# A nanobody against the fission yeast metalloprotease SPCC1442.07c

A glutamate on one strand of the target lay beneath a tyrosine of the starting nanobody, in a patch it shared with a leucine, a methionine and two other acidic residues. The target was the ubiquitin and WLM domain-containing metalloprotease SPCC1442.07c of Schizosaccharomyces pombe, possibly just one domain of it. All structures and changes in binding described here were predicted by computer, and none was measured at the bench.

Target sequence: GSIYTFNELVVLDYPHKDRALRYLERLRDDTGIKKIMDSHRWTVPLLSEMDPAEHTRHDSKTLGLNHNQGAHIELRLRTDRYDGFRDYKTVKSTLIHQLTHNVHGEHDSSFWELFRQLTKEADAADLL

Starting nanobody (VHH, 112 residues): EVQLVESGGGLVQAGGSLRLSCVASGITISNSYMAWYRQPPGNERDWVATIGRRRTYYADSVKGRFTVSRDNAKNTLYLQMNSLEPEDTATYYCWDIQRYIWGQGTLVTVSS

The predicted pose of the binder on its target:
Amino acid sequence: GSIYTFNELVVLDYPHKDRALRYLERLRDDTGIKKIMDSHRWTVPLLSEMDPAEHTRHDSKTLGLNHNQGAHIELRLRTDRYDGFRDYKTVKSTLIHQLTHNVHGEHDSSFWELFRQLTKEADAADLL
Amino acid sequence: EVQLVESGGGLVQAGGSLRLSCVASGITISNSYMAWYRQPPGNERDWVATIGRRRTYYADSVKGRFTVSRDNAKNTLYLQMNSLEPEDTATYYCWDIQRYIWGQGTLVTVSS
């Protein structure tokens, strides 16, 4: 496989953690995500599940976090510690948002331009 | 009841060494994904290292100088910091990634 990927997938020690792990695996193996990772030569050592009870405030940190320009990305996969798994398209969009933080720390015009570009790249890859 | 407690921080001269400890209580951290983070004064929290079941990952800025290890018998995670630089000054935190538990932090000050 490509070295431009997520090296470790780590889920929380809550019920249905096998489903949470398969969710992260689906994202890692997503054709669009793989395409943008390859195109931008990104390797993310750790992709992990964010605790549903953390970061309830409304901002980008509420749905995901990017630590140290892609060293560790967290994603909120569910609405509670038992089930309530979030829609795949929404979580995938959140991942693309966090990958944009590999390049832009602030939500300025450059951030949103790159986010839009990455979204288009991922969508185009899905059609092939 | 469940907590991680860091210790071993302090004042050290540039070029010196310190070993930080992170003692877990209420949980067992053997084979858990654990990380060290640090927060320099006035800055955001930065990733330092992650230890998983088979591999350890380090930030480029500490690679070769810092070593993470774990003592399962003592339920303790360690960060050995060598060749310290003033830029290493920060509050250091340990984190159990799978349980989403952070420690309270221990301050390391490196003087020039």

Numbering ran sequentially along each chain, with no antibody scheme applied. The glutamate was the target's Glu74, hydrogen-bonded to the binder's Tyr100 in CDR3. The binder's Tyr33 and Tyr57 both hydrogen-bonded to target Glu8, while its Tyr37, Trp47 and Trp95 covered target His67, Asn68, Ala71 and His72. Each step mutated the best design so far, the incumbent, and was compared with it.

## CDR3 and the target's Val10 to Asp13 stretch

Step 1, Q98N in CDR3, was expected to enhance affinity. The binder's Gln98 had rested against target Val10 and formed a backbone-to-backbone hydrogen bond with Asp13. Asn98 kept that bond and traded the Val10 contact for a hydrogen bond to the backbone of target Val11. Being one carbon shorter probably placed its amide well to meet the target's main chain. This variant became the incumbent.

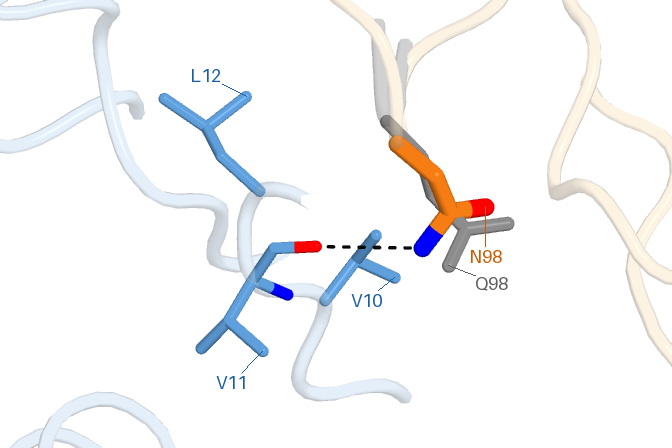
Q98N is shown with the old side chain in gray, the new one in orange, and target Val10, Val11 and Leu12 in blue. Dashes in these pictures mark polar contacts in a single prediction; the text follows the consensus of the predictions, so the two can differ.

## The CDR2 arginines

Step 2 tried R53N in CDR2, and predicted affinity was essentially unchanged. Neither arginine nor asparagine made a lasting contact with the target, so the lost charge had no evident partner to miss. The incumbent stayed.

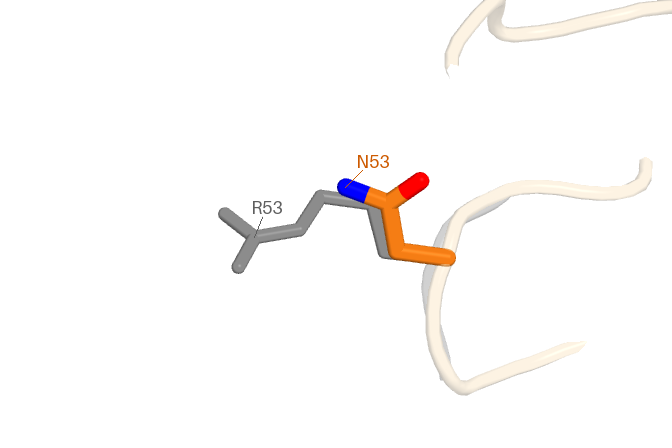
R53N is shown with no target residue near enough to draw.

R54K, next along the loop, ranked about level with the incumbent in step 3. It preserved the positive charge, and neither side chain engaged the target consistently. It was not retained.

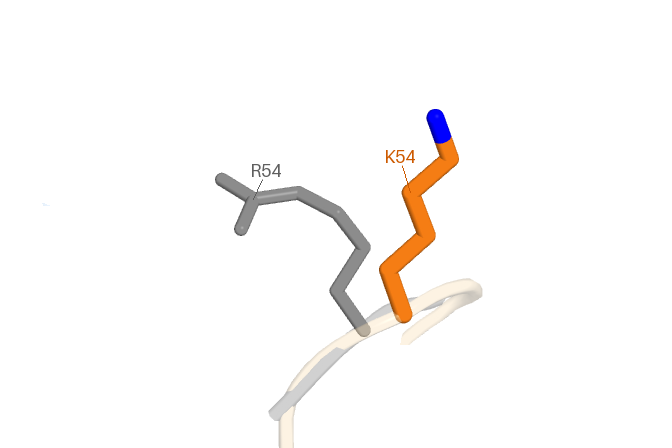
R54K is shown without target residues, as none lay close enough.

## The patch around target Glu74

In step 4, Y100H made the modelled interaction much weaker. The binder's Tyr100 had lain against target Leu12, Met50, Asp51, Glu54 and Glu74, with a hydrogen bond to Glu74. His100 touched only Asp51 and hydrogen-bonded to Glu54. Tyrosine offers a broad ring for nonpolar neighbours and a distant hydroxyl for a carboxylate, and the shorter histidine apparently could not span this patch. The mutation was dropped.

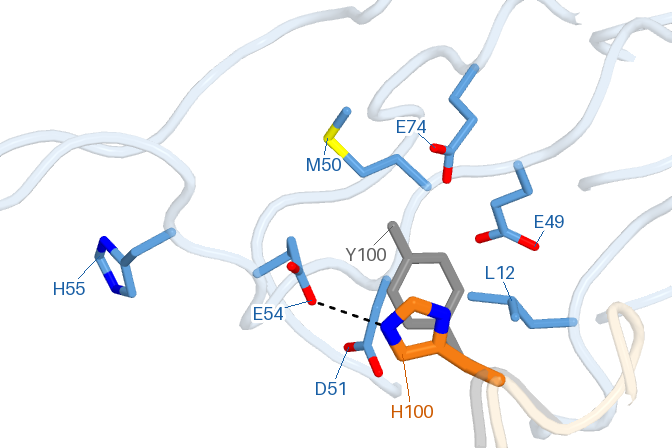
Y100H is shown among target Leu12, Glu49, Met50, Asp51, Glu54, His55 and Glu74.

## CDR1, CDR2 and the strands around target Glu8

Step 5 combined Y33F in CDR1 with T50V in CDR2, and predicted affinity was higher. The binder's Phe33 still lay against target Glu8 and Val10, though without the tyrosine's hydrogen bond to Glu8. Thr50 had only grazed target Leu46, whereas Val50 packed against it. Both mutations removed a hydroxyl, which plausibly suited the nonpolar surface of Val10 and Leu46, but their separate contributions were unresolved. Both entered the incumbent.

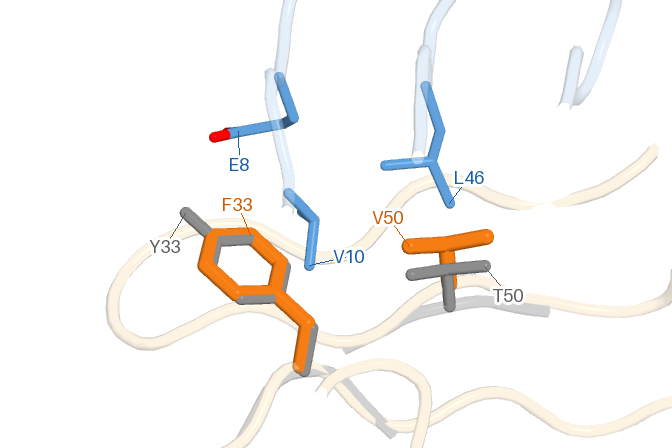
Y33F and T50V are shown beside target Glu8, Val10 and Leu46.

Y57S in CDR2 and N98V in CDR3, paired in step 6, ranked far lower. The binder's Tyr57 had covered target Asn7, Glu8 and Pro45 and hydrogen-bonded to Glu8, while the small Ser57 held no steady contact. Val98 kept the backbone bond to target Asp13 but, having no polar side chain, lost the bond to Val11. A new salt bridge from binder Arg55 to target Glu8 did not make up the difference. Either mutation could have been responsible, and neither was kept.

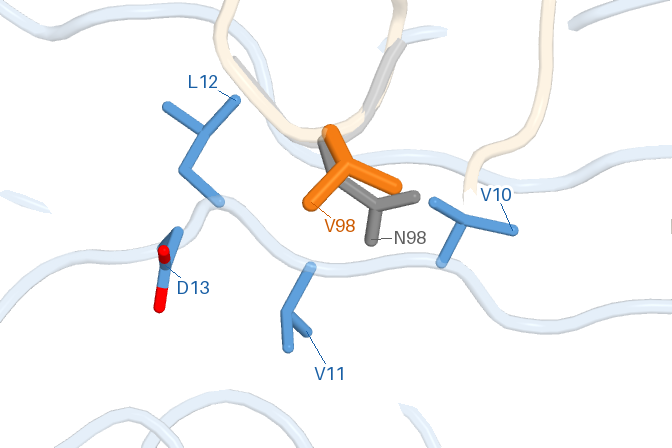
N98V is shown with target Val10, Val11, Leu12 and Asp13.

With R55G in CDR2, step 7 left the modelled interaction about as strong as before. The binder's Arg55 had no stable contact in the incumbent, and Gly55 merely brushed target Glu8. Neighbouring Arg54 formed a salt bridge with Glu8, so for a second time an arginine reached that carboxylate with no net gain. The incumbent was unchanged.

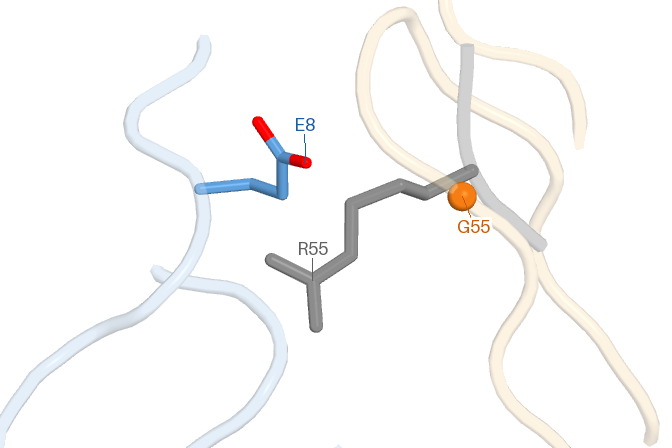
R55G is shown near target Glu8.

## Binder position 100 and the flanking loops

Step 8 joined the reversion F33Y to Y100H, a pair expected to reduce affinity sharply. The binder's Tyr33 regained its hydrogen bond to target Glu8 and still touched Glu8 and Val10. His100 contacted target Asp51 and Glu54, hydrogen-bonding to the latter, but lost Leu12, Met50 and Glu74. The restored bond in CDR1 did not rescue the variant, which was discarded.

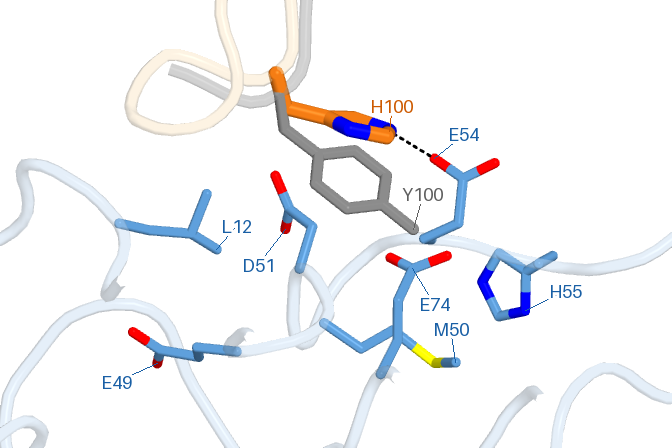
Y100H, one of the two mutations, is shown with target Leu12, Glu49, Met50, Asp51, Glu54, His55 and Glu74.

Y100H alone, in step 9, also ranked far worse and was rejected. The histidine made the same contacts as in step 8 and missed the same three target residues. This mutation was therefore enough for a large predicted loss, without any change at binder position 33.

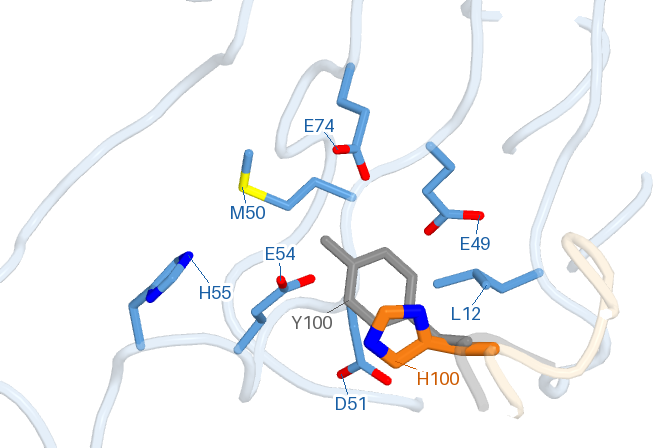
The single mutation Y100H is shown against target Leu12, Glu49, Met50, Asp51, Glu54, His55 and Glu74.

For R55K with Y100H, in step 10, predicted affinity was much lower. The binder's Lys55, like the arginine, had no settled partner. His100 touched target Asp51 and Glu54, this time without a hydrogen bond. Given step 9, the histidine was the likely cause, and the incumbent stood.

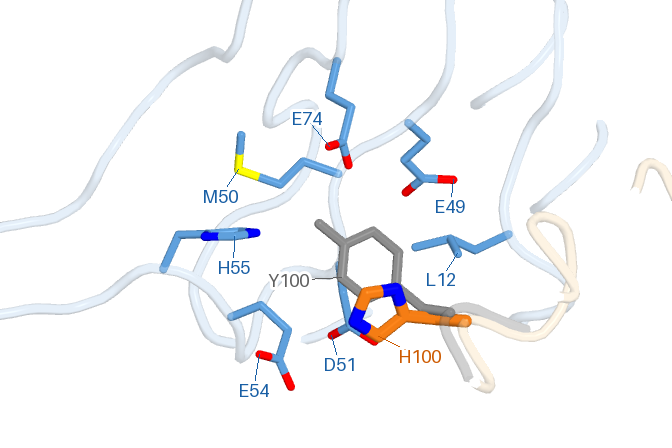
Y100H from this pair is shown alongside target Leu12, Glu49, Met50, Asp51, Glu54, His55 and Glu74.

Step 11 introduced Y57N and Y100E, and the variant ranked far lower. Its placement on the target was too uncertain for new contacts to be read. The mutations removed both the binder ring that had covered target Asn7, Glu8 and Pro45 and the one that had spanned Leu12 to Glu74. In the old orientation, Glu100 would also have faced target Asp51, Glu54 and Glu74, so charge repulsion was a plausible factor. Neither mutation was carried forward.

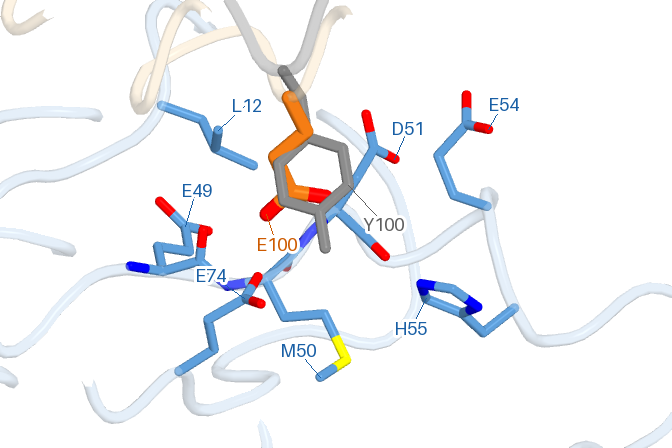
Y100E is laid onto the earlier design's pose, with target Leu12, Glu49, Met50, Asp51, Glu54, His55 and Glu74.

R55K by itself, in step 12, was expected to leave affinity about the same. Neither basic side chain held on to the target, which supported attributing the predicted loss in step 10 to His100. The incumbent kept Arg55.

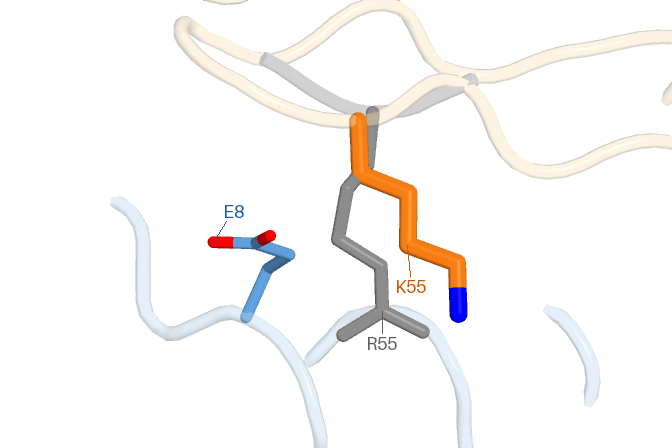
R55K is shown next to target Glu8.

## Along CDR3 and CDR2

Step 13 changed adjacent CDR3 residues with I97M and N98Y, and the modelled interaction became far weaker. The binder's Ile97 had sat against target Val10, but the longer Met97 contacted Leu46 instead. Tyr98 took up contact with Val10 and kept the backbone bond to Asp13, while losing the hydrogen bond to Val11. Framework Trp47 also lost its packing against target Asn68, suggesting that the reshaped loop had shifted the binder. The two effects could not be separated, and the pair was dropped.

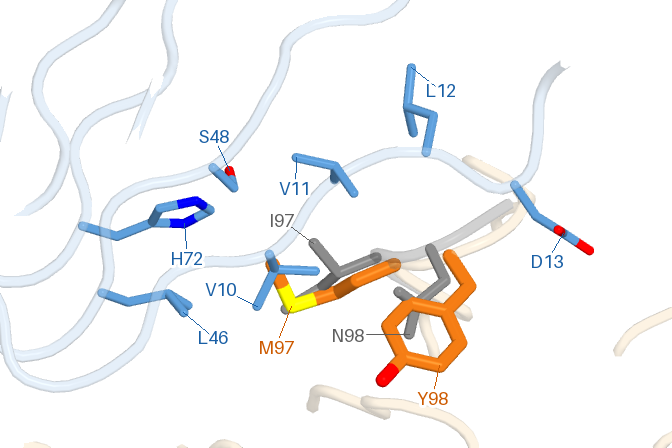
I97M and N98Y are shown with target Val10, Val11, Leu12, Asp13, Leu46, Ser48 and His72.

R53N returned in step 14, now on the background carrying Phe33 and Val50, and ranked higher. Once again neither side chain made a persistent contact with the target, so its contacts did not explain the gain or the difference from step 2. Asn53 joined the incumbent.

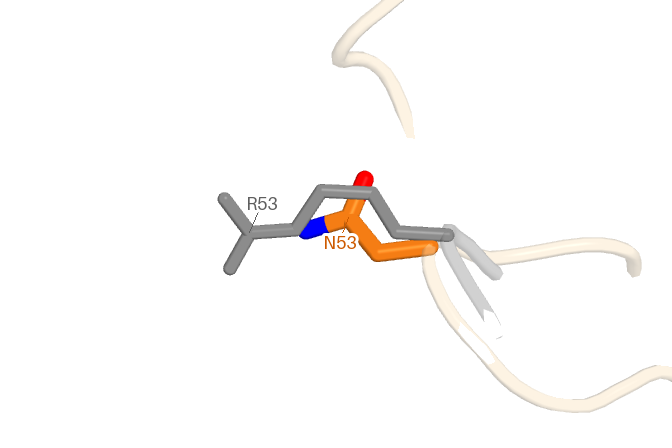
R53N is shown on this background, with no target residue within drawing range.

In step 15, Y100L was expected to reduce affinity greatly. In this incumbent, the binder's Tyr100 covered its usual five target residues and hydrogen-bonded to both His55 and Glu74. Leu100 reached only Leu12 and Asp51 and formed neither bond. The packing of binder Tyr37 against target His67, and of binder Trp95 against Glu74, also disappeared. Together with the histidine variants, this suggested that the patch needed tyrosine's reach, ring and hydroxyl in some combination. Tyr100 was retained.

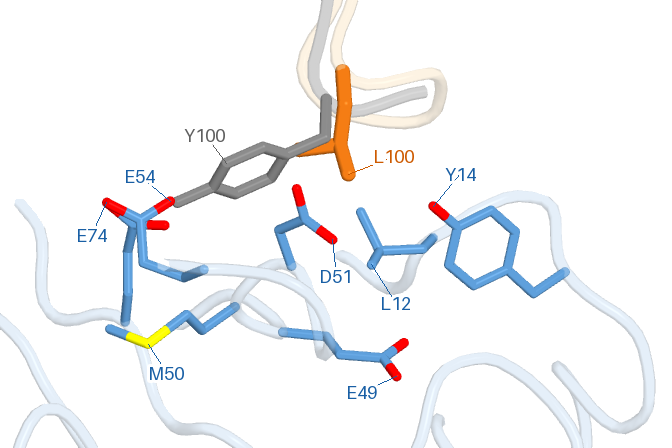
Y100L is shown among target Leu12, Tyr14, Glu49, Met50, Asp51, Glu54 and Glu74.

Step 16 paired N98T with R99L in CDR3, and predicted affinity was far lower. The binder's Thr98 only skimmed target Val10 through Asp13, losing both hydrogen bonds that Asn98 had made. Leu99 settled against Asp13, which Arg99 had scarcely reached, but a nonpolar side chain offers little to a carboxylate. The lost bonds were a likely cause, although neither mutation was tested alone. The incumbent stayed.

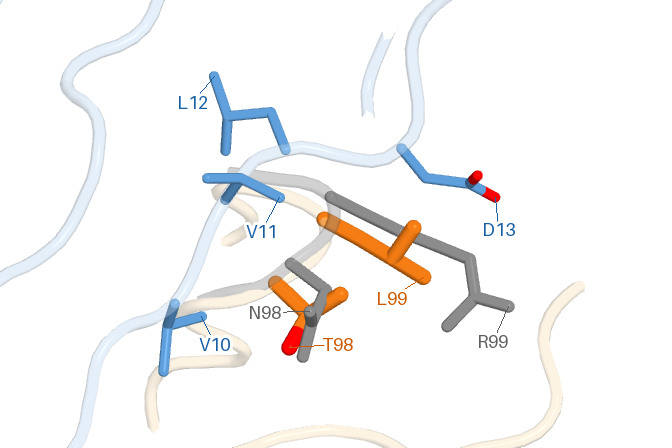
N98T and R99L are shown along target Val10, Val11, Leu12 and Asp13.

## The whole interface

The best design overall came from step 14 and carried Y33F, T50V, R53N and Q98N. It ranked far better than the starting nanobody, and its interface was predicted with confidence.

Final nanobody: EVQLVESGGGLVQAGGSLRLSCVASGITISNSFMAWYRQPPGNERDWVAVIGNRRTYYADSVKGRFTVSRDNAKNTLYLQMNSLEPEDTATYYCWDINRYIWGQGTLVTVSS

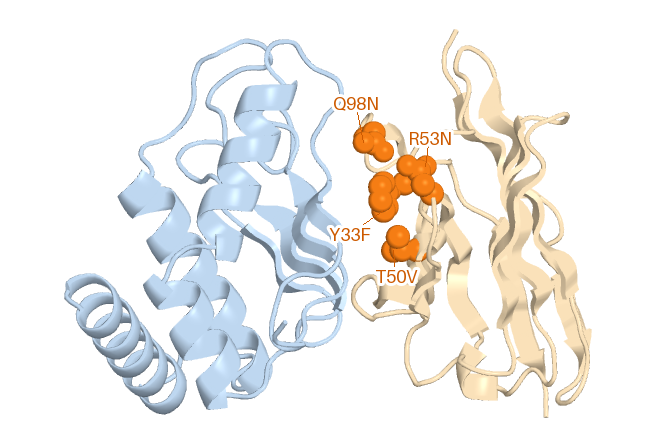
The final complex is shown with the target in pale blue, the binder in pale orange, and side chains that differ from the start as orange spheres.

The predictions most clearly favored tyrosine at binder position 100, spanning target Leu12, Met50, Asp51 and Glu54 and hydrogen-bonding to His55 and Glu74. At position 98 they favored asparagine, a short amide able to bond to the backbone of target Val11 while the main chain paired with Asp13. Nonpolar Phe33 and Val50 were favored as a pair against target Val10 and Leu46, with Ile97 also resting on Val10. The binder's Tyr57 supplied a ring and hydroxyl at target Asn7, Glu8 and Pro45, though it was never replaced alone. Its Tyr37, Trp47 and Trp95 provided aromatic cover from target His67 to Glu74 and were never mutated.

The predictions argued against histidine or leucine at binder position 100, and an acid there looked unsuitable, though it was tested only in a pair. Every paired change that removed Tyr57 or Asn98 also ranked far worse. Positions 54 and 55 tolerated the substitutions tried, and salt bridges from them to target Glu8 brought no evident benefit. Asparagine at position 53 was favored on only one of two backgrounds, for reasons its contacts did not reveal.